Scientist: The target is a SAP domain-containing protein from a Euryarchaeota archaeon: MSLASLLETHVKKDDLLKVNKGLGIQARGTKAELTKALLAVTDSSPTRTLTLFNKEVLQQICRKIGSSPTGTKEQLIKRIYSKELRPRK

The starting binder is this nanobody: QVQLVETGGGLVQAGGSLRLSCAASGNISSIDVYGWFRQAPGKQRELVAAIIEDGITIYADSVKGRFTISRDNTKGSVYLQMNSLKPEDTAVYYCAAGNGGAAPEDYDYWGRGTQVTVSS

Folding the sequences together gives this model.
């Protein structure tokens, strides 16, 4: 699935708001608008984007996609990428 | 149980450079993320840069290409090299540590801050 779709499906609006406030970017509007603003500043990079959320949010994403919620923040990001964001070919 | 001490702030002319240091001590083995935040008077504390343990870095758009975050793996020290400074960079700069990201609320440990003032 796309990074935008992952965030809109598995991340709470409040967590997107907190991230956008911390970056000093658009921190109001729909979940889709918050996601679009975030991806514009991270150049839609999966690693750069996921790093901006706290570890607990990444653990919740892992649980929702059926991946292990254990380990370091980097390990969680790699699992999310491999499971849901890696291009299919 | 983690202490963070920032050094290297000061007064500098626009276009100049400063290097901030953050010394971390205490029970640091559980820290995944170190970050630099800044706060100007009347503004919210905002992310400047963060580095996770394996060297993945992120930057606020306003500082990309000008600032570099780095970490000394042997000492647990974190640095912020600030080049091409602008008056808009004037703020108190804070070192933060924990398991957070861009949101300052998600960091467990903070330094006292160091003032950076950029004159035009």
């Amino acid at each position: 699935m796309s990074l935008a779709s992952l965030l809109e499906t598995h991340v709470k609006k409040d967590d997107l708001l907190k991230v956008n406030k911390g970056l000093g970017i658009q921190a109001r509007g729909t979940k889709a608008e918050l996601t679009k603003a975030l991806l514009a500043v991270t150049d839609s990079s999966p690693t750069r984007t996921l790093t901006l959320f706290n570890k607990e949010v990444l653990q919740q994403i892992c649980r929702k996609i059926g991946s292990s919620p254990t380990g370091t923040k980097e390990q969680l990001i790699k699992r999310i990428y491999s499971k849901e964001l890696r291009p299919r070919k | 149980q983690v202490q963070l001490v920032e050094t290297g702030g000061g007064l500098v002319q626009a276009g100049g450079s400063l290097r901030l240091s953050c010394a971390a001590s205490g029970n640091i083995s559980s820290i995944d993320v170190y970050g630099w935040f800044r706060q100007a008077p009347g503004k919210q504390r905002e992310l400047v840069a963060a580095i996770i343990e394996d060297g993945i870095t992120i930057y606020a758009d306003s500082v990309k290409g000008r600032f570099t975050i780095s970490r000394d793996n042997t000492k647990g020290s974190v640095y912020l090299q600030m080049n091409s400074l602008k008056p808009e960079d004037t703020a108190v700069y804070y070192c933060a540590a924990g398991n957070g990201g861009a949101a300052p609320e998600d960091y467990d440990y903070w330094g006292r801050g160091t003032q950076v003032t950029v004159s035009s």

Colleague: Every structure and outcome here comes from computation, with nothing measured in an assay.

Scientist: Numbering each chain sequentially, take the binder's Asp54Arg in CDR2, where the aspartate lies against the target's similarly charged Glu74. Is this design predicted to bind less or more avidly than the start?

Colleague: About equally avidly. Arg54 makes no lasting contact, so relief from repulsion may be offset by lost packing. Only improvements are carried forward, so the start remains the best design so far.

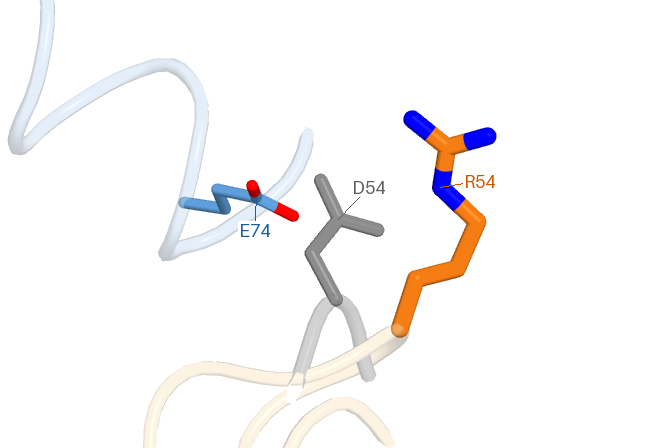
Asp54Arg beside Glu74, with the old side chain gray, the new one orange and target residues blue. Here and below, any dashes link polar atoms that lie close in one sampled model; the text follows the consensus of the predictions, so the two can differ.

Scientist: Ile56 touches the target's Thr47, while Ala102 in CDR3 meets its Val19, Leu23 and Leu52. Is Ile56Val with Ala102Ile predicted to strengthen or weaken binding?

Colleague: To weaken it greatly, with no reliable placement of the binder. Isoleucine may overfill the hydrophobic patch around binder position 102, but either mutation could be responsible.

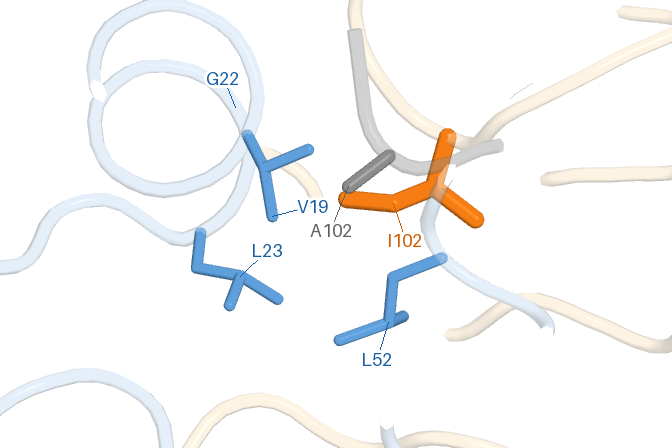
Ala102Ile among the target's Val19, Gly22, Leu23 and Leu52.

Scientist: What would you expect from Ile58Met in CDR2, where the isoleucine rests on the target's Arg48 and Leu52?

Colleague: Roughly unchanged predicted binding, so it isn't kept. Met58 rests on the target's Thr51 and Leu52, suggesting that another nonpolar side chain of similar size can do the job.

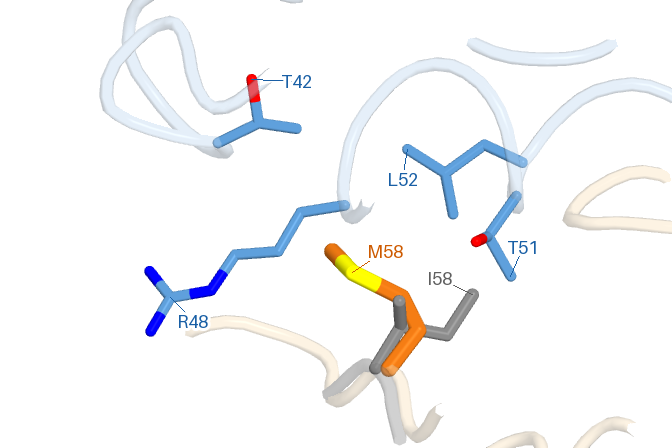
Ile58Met with the target's Arg48, Thr51 and Leu52.

Scientist: Ala103 in CDR3 sits against the target's Lys18. Is binding lost with Ala103Gly?

Colleague: Yes, predicted binding declines sharply, and no convincing complex emerges. Glycine removes just a methyl group, but that probably both costs packing and loosens the loop.

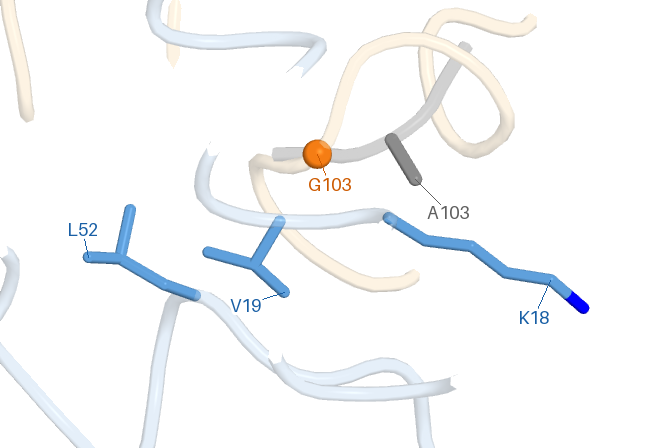
Ala103Gly near the target's Lys18, Val19 and Leu52.

Scientist: Ile58Lys changes the contact with the target's Arg48 and Leu52. Asp106Trp replaces a CDR3 residue that salt-bridges to its Lys18 and hydrogen-bonds to its Asn54. Does the pair bind less or more avidly?

Colleague: Far less avidly in the prediction, and the binder's position is uncertain. Losing the salt bridge could explain it, as could putting lysine beside a target arginine.

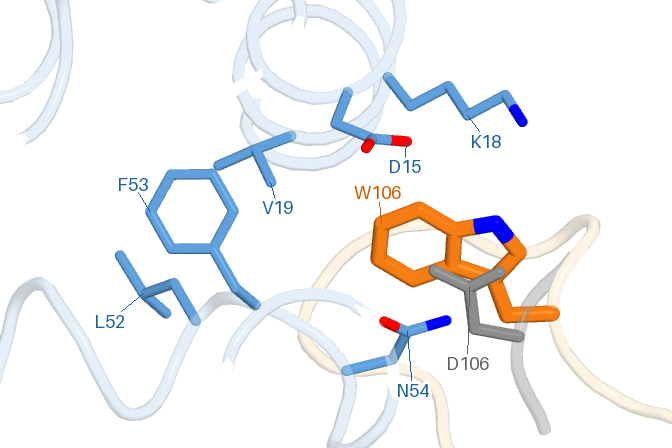
Asp106Trp with target residues including Lys18 and Asn54.

Scientist: Asp32 in CDR1 salt-bridges to the target's Lys55, touches its Thr72 and Lys73, and hydrogen-bonds to the latter's backbone. Does Asp32Gly, with Ala103Lys beside the target's Lys18, strengthen or weaken binding?

Colleague: It is predicted to weaken it severely, leaving no dependable arrangement. Both mutations make the binder more positive opposite target lysines, a plausible cause.

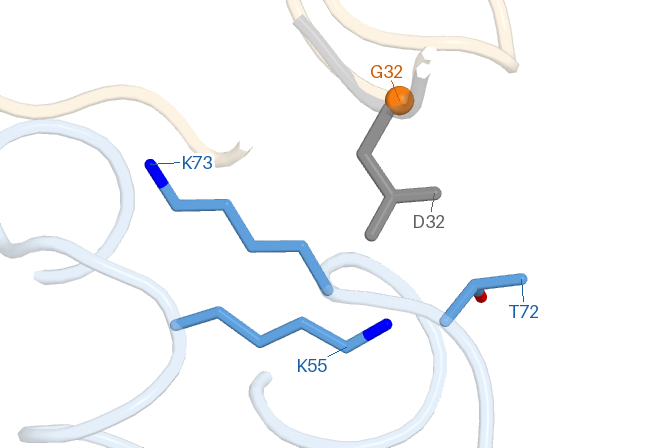
Asp32Gly, overlaid on the earlier pose, with the target's Lys55, Thr72 and Lys73.

Scientist: What would you expect if Ala103Lys came instead with Ile58Thr, at the contact with the target's Arg48 and Leu52?

Colleague: Expect much weaker binding, again without a trustworthy structure. Lysine facing the target's Lys18 is a shared suspect, though threonine also offers less nonpolar surface than isoleucine.

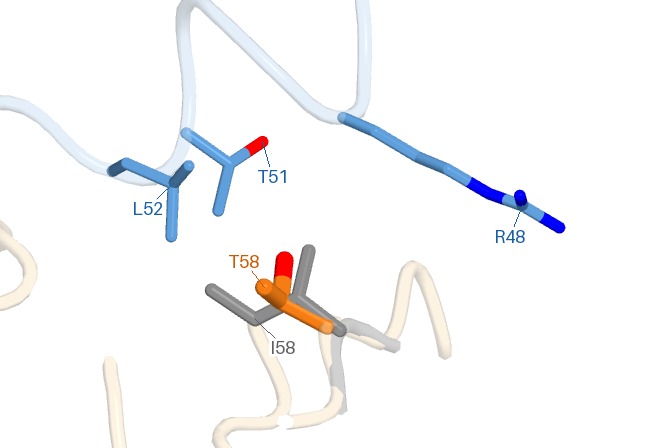
Ile58Thr, overlaid on the earlier pose, with the target's Arg48, Thr51 and Leu52.

Scientist: Is binding lost with Ile58Asp alone, next to the same target residues, Arg48 and Leu52?

Colleague: Yes, modelled binding falls steeply. Asp58 still touches both and even forms a salt bridge with the arginine. Stripping water from a charge beside leucine probably costs more than that bridge returns.

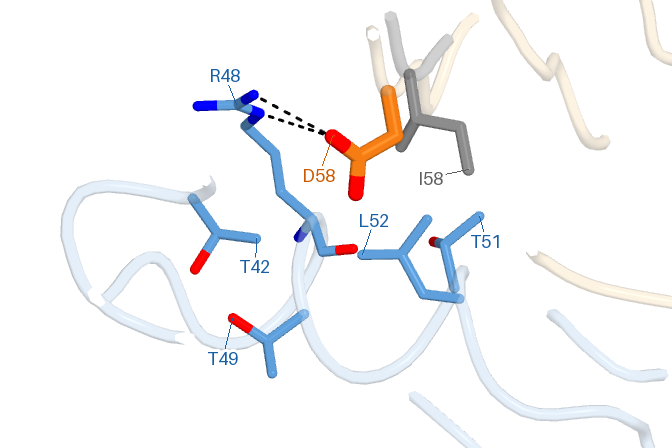
Ile58Asp with target residues including Arg48 and Leu52.

Scientist: Val33 in CDR1 leans on the target's Lys73. Does the Val33Ile design bind less or more avidly?

Colleague: More avidly, by prediction, and it becomes the best design so far. Ile33 only grazes the target's Thr51 and Lys73. The binder's Asp32 gains packing against target Lys55 but loses its hydrogen bond to target Lys73. These contacts don't clearly explain the gain.

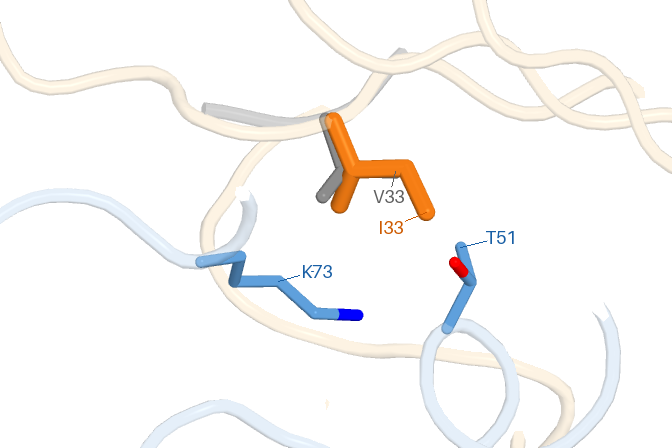
Val33Ile with the target's Thr51 and Lys73.

Scientist: With Ile33 kept, consider Asn99Arg in CDR3. The asparagine touches the target's Lys55, and their backbones share a hydrogen bond. Is binding predicted to strengthen or weaken?

Colleague: To weaken substantially. Arg99 retains both contacts, while the binder's Asp32 comes away from target Thr72. A positive charge so near the target's Lys55 may be the trouble.

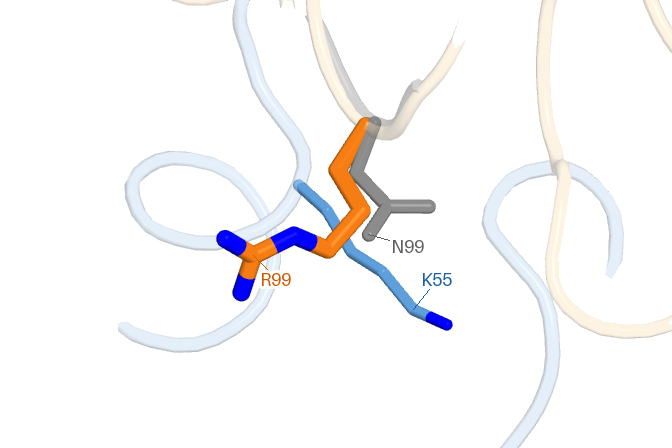
Asn99Arg beside the target's Lys55.

Scientist: What would you expect from Asp32Phe with Glu53Leu? Asp32 holds the target's Lys55, Thr72 and Lys73, while Glu53 in CDR2 just brushes that threonine.

Colleague: Expect far weaker binding. The binder shifts, with Phe32 meeting target Thr51 and Leu53 finding no stable partner. Its Asp54 gains a salt bridge to target Arg48, but its Leu47 loses a backbone hydrogen bond to target Gly22. Removing the Asp32 salt bridge may release an anchor.

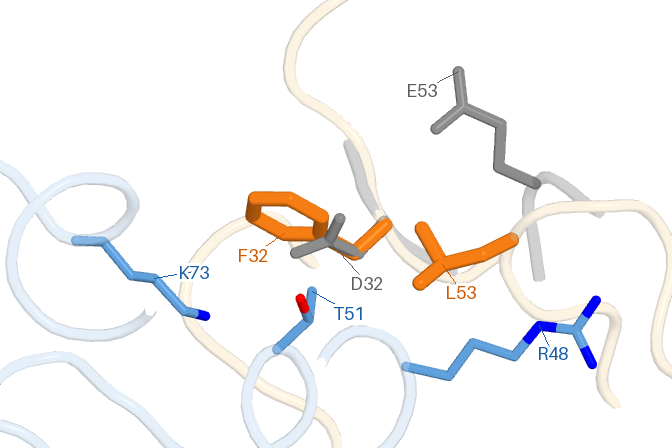
Asp32Phe and Glu53Leu, with the old binder overlaid on the new pose, near the target's Arg48, Thr51 and Lys73.

Scientist: Is binding lost with Asp32Asn and Ala102Glu, which alter the bridge to the target's Lys55 and the contact with its Val19, Leu23 and Leu52?

Colleague: Yes, computed binding drops heavily, and the binder cannot be placed with confidence. One mutation neutralizes a paired charge and the other pushes a charge into a hydrophobic patch. Either might suffice.

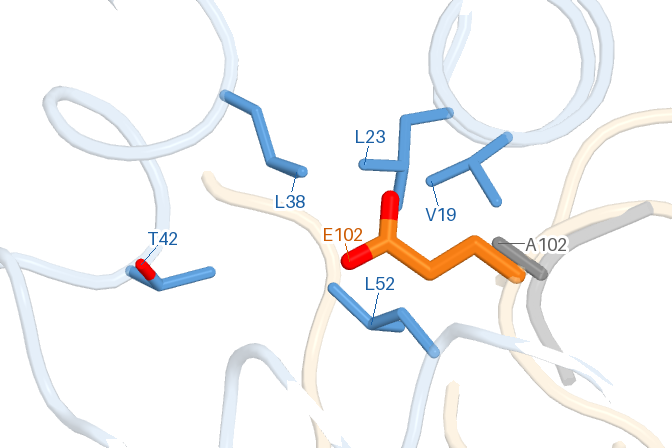
Ala102Glu, overlaid on the earlier pose, with target residues including Val19, Leu23 and Leu52.

Scientist: With Ala103Ile, where alanine touches the target's Lys18, is binding less or more avid than in the best design so far?

Colleague: Much less avid, as modelled. Ile103 reaches the target's Val19 as well as Lys18, but the binder's Gln44, Leu47 and Glu105 lose packing against target Lys21, Leu23 and Lys18, respectively. The added bulk seems to prop the surfaces apart.

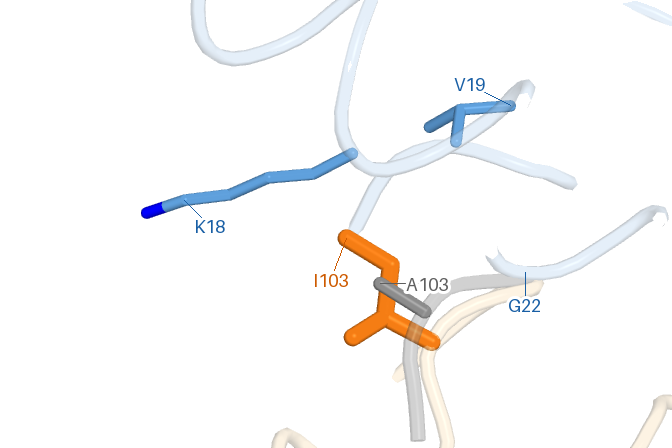
Ala103Ile with the target's Lys18, Val19 and Gly22.

Scientist: Ala102 nestles against the target's Val19, Leu23 and Leu52, with a backbone hydrogen bond to the last. Does Ala102Val alone strengthen or weaken binding?

Colleague: It is predicted to weaken it greatly. Val102 keeps those contacts, yet the binder's framework suffers: Gln44 leaves target Lys21, and Leu47 and Lys64 lose hydrogen bonds to target Gly22 and Val41. Even valine may be too large for the binder to seat fully.

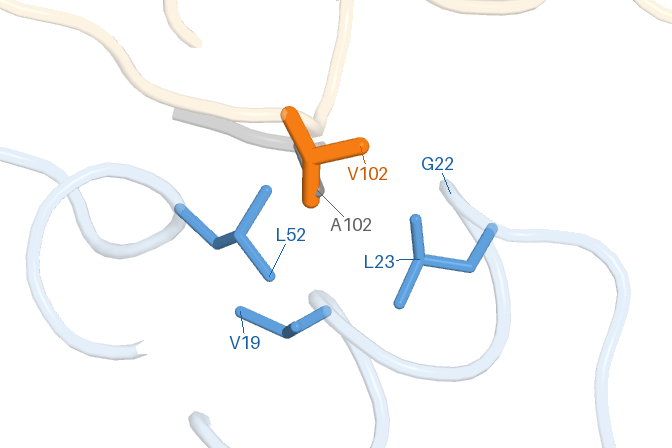
Ala102Val among the target's Val19, Gly22, Leu23 and Leu52.

Scientist: What would you expect from Glu53Pro with Asn99His? Glu53 skims the target's Thr72, and Asn99 has its packing and backbone bond with target Lys55.

Colleague: Expect stronger binding; both join Ile33 in the best design so far. Pro53 has no persistent contact, and His99 keeps those of asparagine. The binder's Asp32 regains its hydrogen bond to target Lys73 and its Ile52 reaches target Thr51, though its Leu47 leaves target Leu23. Proline may stiffen CDR2, or histidine may fit well without arginine's full charge, but neither can be credited alone.

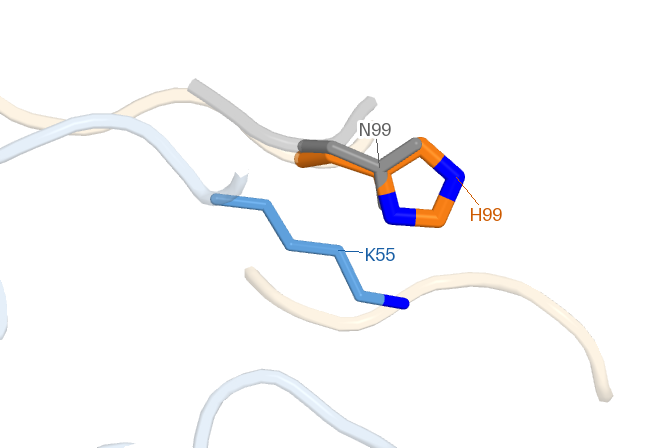
Asn99His beside the target's Lys55.

Scientist: In that design, Ile52 touches the target's Thr51 and Glu74, and the backbone of the binder's Gly100 hydrogen-bonds to target Lys73. Is binding lost with Ile52Asn plus Gly100Glu?

Colleague: Yes, predicted binding declines drastically, with no settled complex. Asparagine may give up nonpolar packing, and CDR3 may need glycine's small size or backbone freedom.

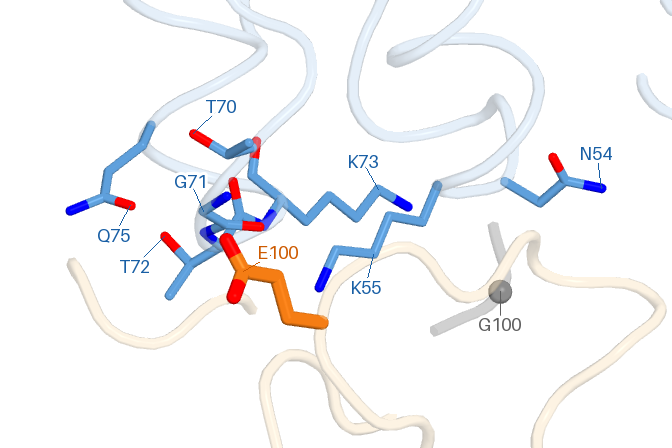
Gly100Glu, overlaid on the earlier pose, with target residues including Lys55, Thr72 and Lys73.

Scientist: Asp106Phe replaces the aspartate bonded to the target's Lys18 and Asn54. Does that design bind less or more avidly?

Colleague: Far less avidly, the prediction says. Phe106 touches both residues but can form neither the salt bridge nor the hydrogen bond. Contacts elsewhere change too, including loss of the binder's Asp32 bond to target Lys73. Packing apparently cannot replace the polar interactions here.

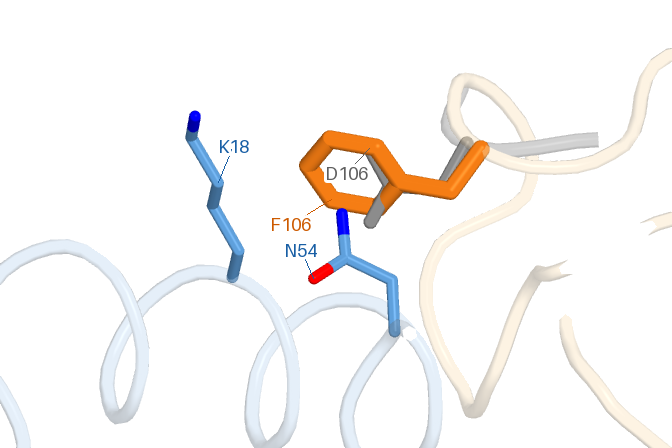
Asp106Phe with the target's Lys18 and Asn54.

Scientist: Asp32Arg changes the partner of the target's Lys55, and Ile52Gly removes the side chain against its Thr51 and Glu74. Together, are they predicted to strengthen or weaken binding?

Colleague: To weaken it by a wide margin. Arg32 salt-bridges to target Glu74 instead, Gly52 holds nothing steadily, and the binder's His99 loses its grip on target Lys55. The new charge pair probably cannot repay those losses.

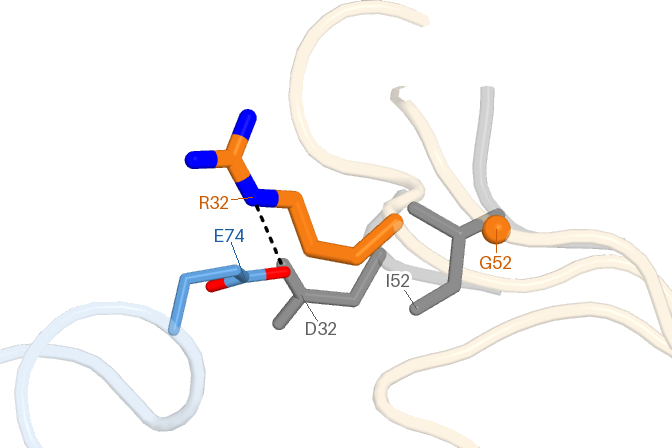
Asp32Arg and Ile52Gly, with the old binder overlaid on the new pose, near the target's Glu74.

Scientist: What would you expect from Ala103Asp, at the alanine resting on the target's Lys18?

Colleague: Expect much weaker binding. Asp103 touches that lysine without forming a salt bridge, while the binder's Asp32, Ile52 and Glu105 lose packing against target Thr72, Glu74 and Lys18. Given glycine and isoleucine here, fit seems to matter more than opposite charge.

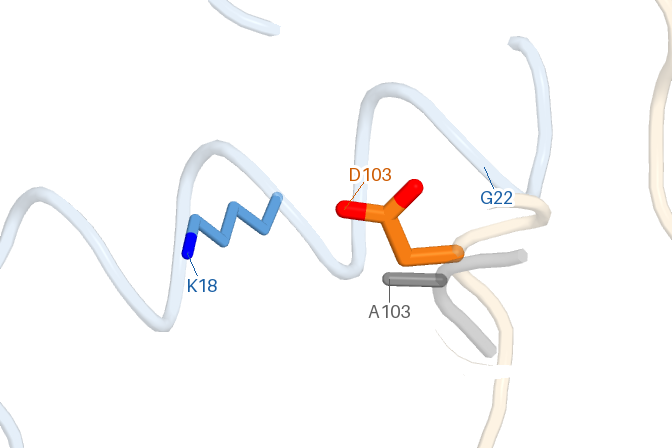
Ala103Asp with the target's Lys18 and Gly22.

Scientist: Which design is best overall?

Colleague: The one carrying Val33Ile, Glu53Pro and Asn99His. It is predicted to bind far better than the start, with a confidently modelled interface: QVQLVETGGGLVQAGGSLRLSCAASGNISSIDIYGWFRQAPGKQRELVAAIIPDGITIYADSVKGRFTISRDNTKGSVYLQMNSLKPEDTAVYYCAAGHGGAAPEDYDYWGRGTQVTVSS

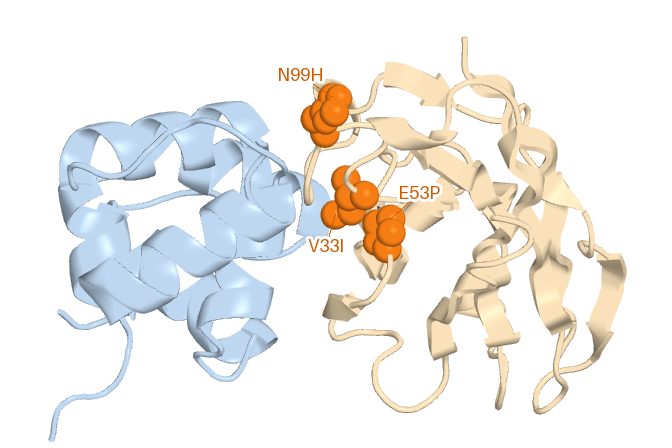
The final complex, with the target pale blue, the binder pale orange and the mutated side chains as orange spheres.

Scientist: So what does this target want from a binder?

Colleague: The predictions favor aspartates at binder positions 32 and 106, paired with the target's Lys55 and Lys18, although Asp32 only ever changes alongside another residue. They also favor alanine at binder position 102, against the target's Val19, Leu23 and Leu52, and at 103, against its Lys18.

Around that core, they favor nonpolar packing from the binder's Ile52 and from isoleucine or methionine at 58, along with Ile33 and the combination of Pro53 and His99. The binder's Leu47, His99 and Gly100 supply backbone hydrogen bonds. The case for keeping Ile52 and Gly100 rests on paired mutations.

Avoid enlarging Ala102, making Ala103 larger or smaller, removing either salt-bridging aspartate, or placing aspartate at 58 or arginine at 99. A new salt bridge or extra contact can accompany much weaker predicted binding, so judge each mutation across the whole interface.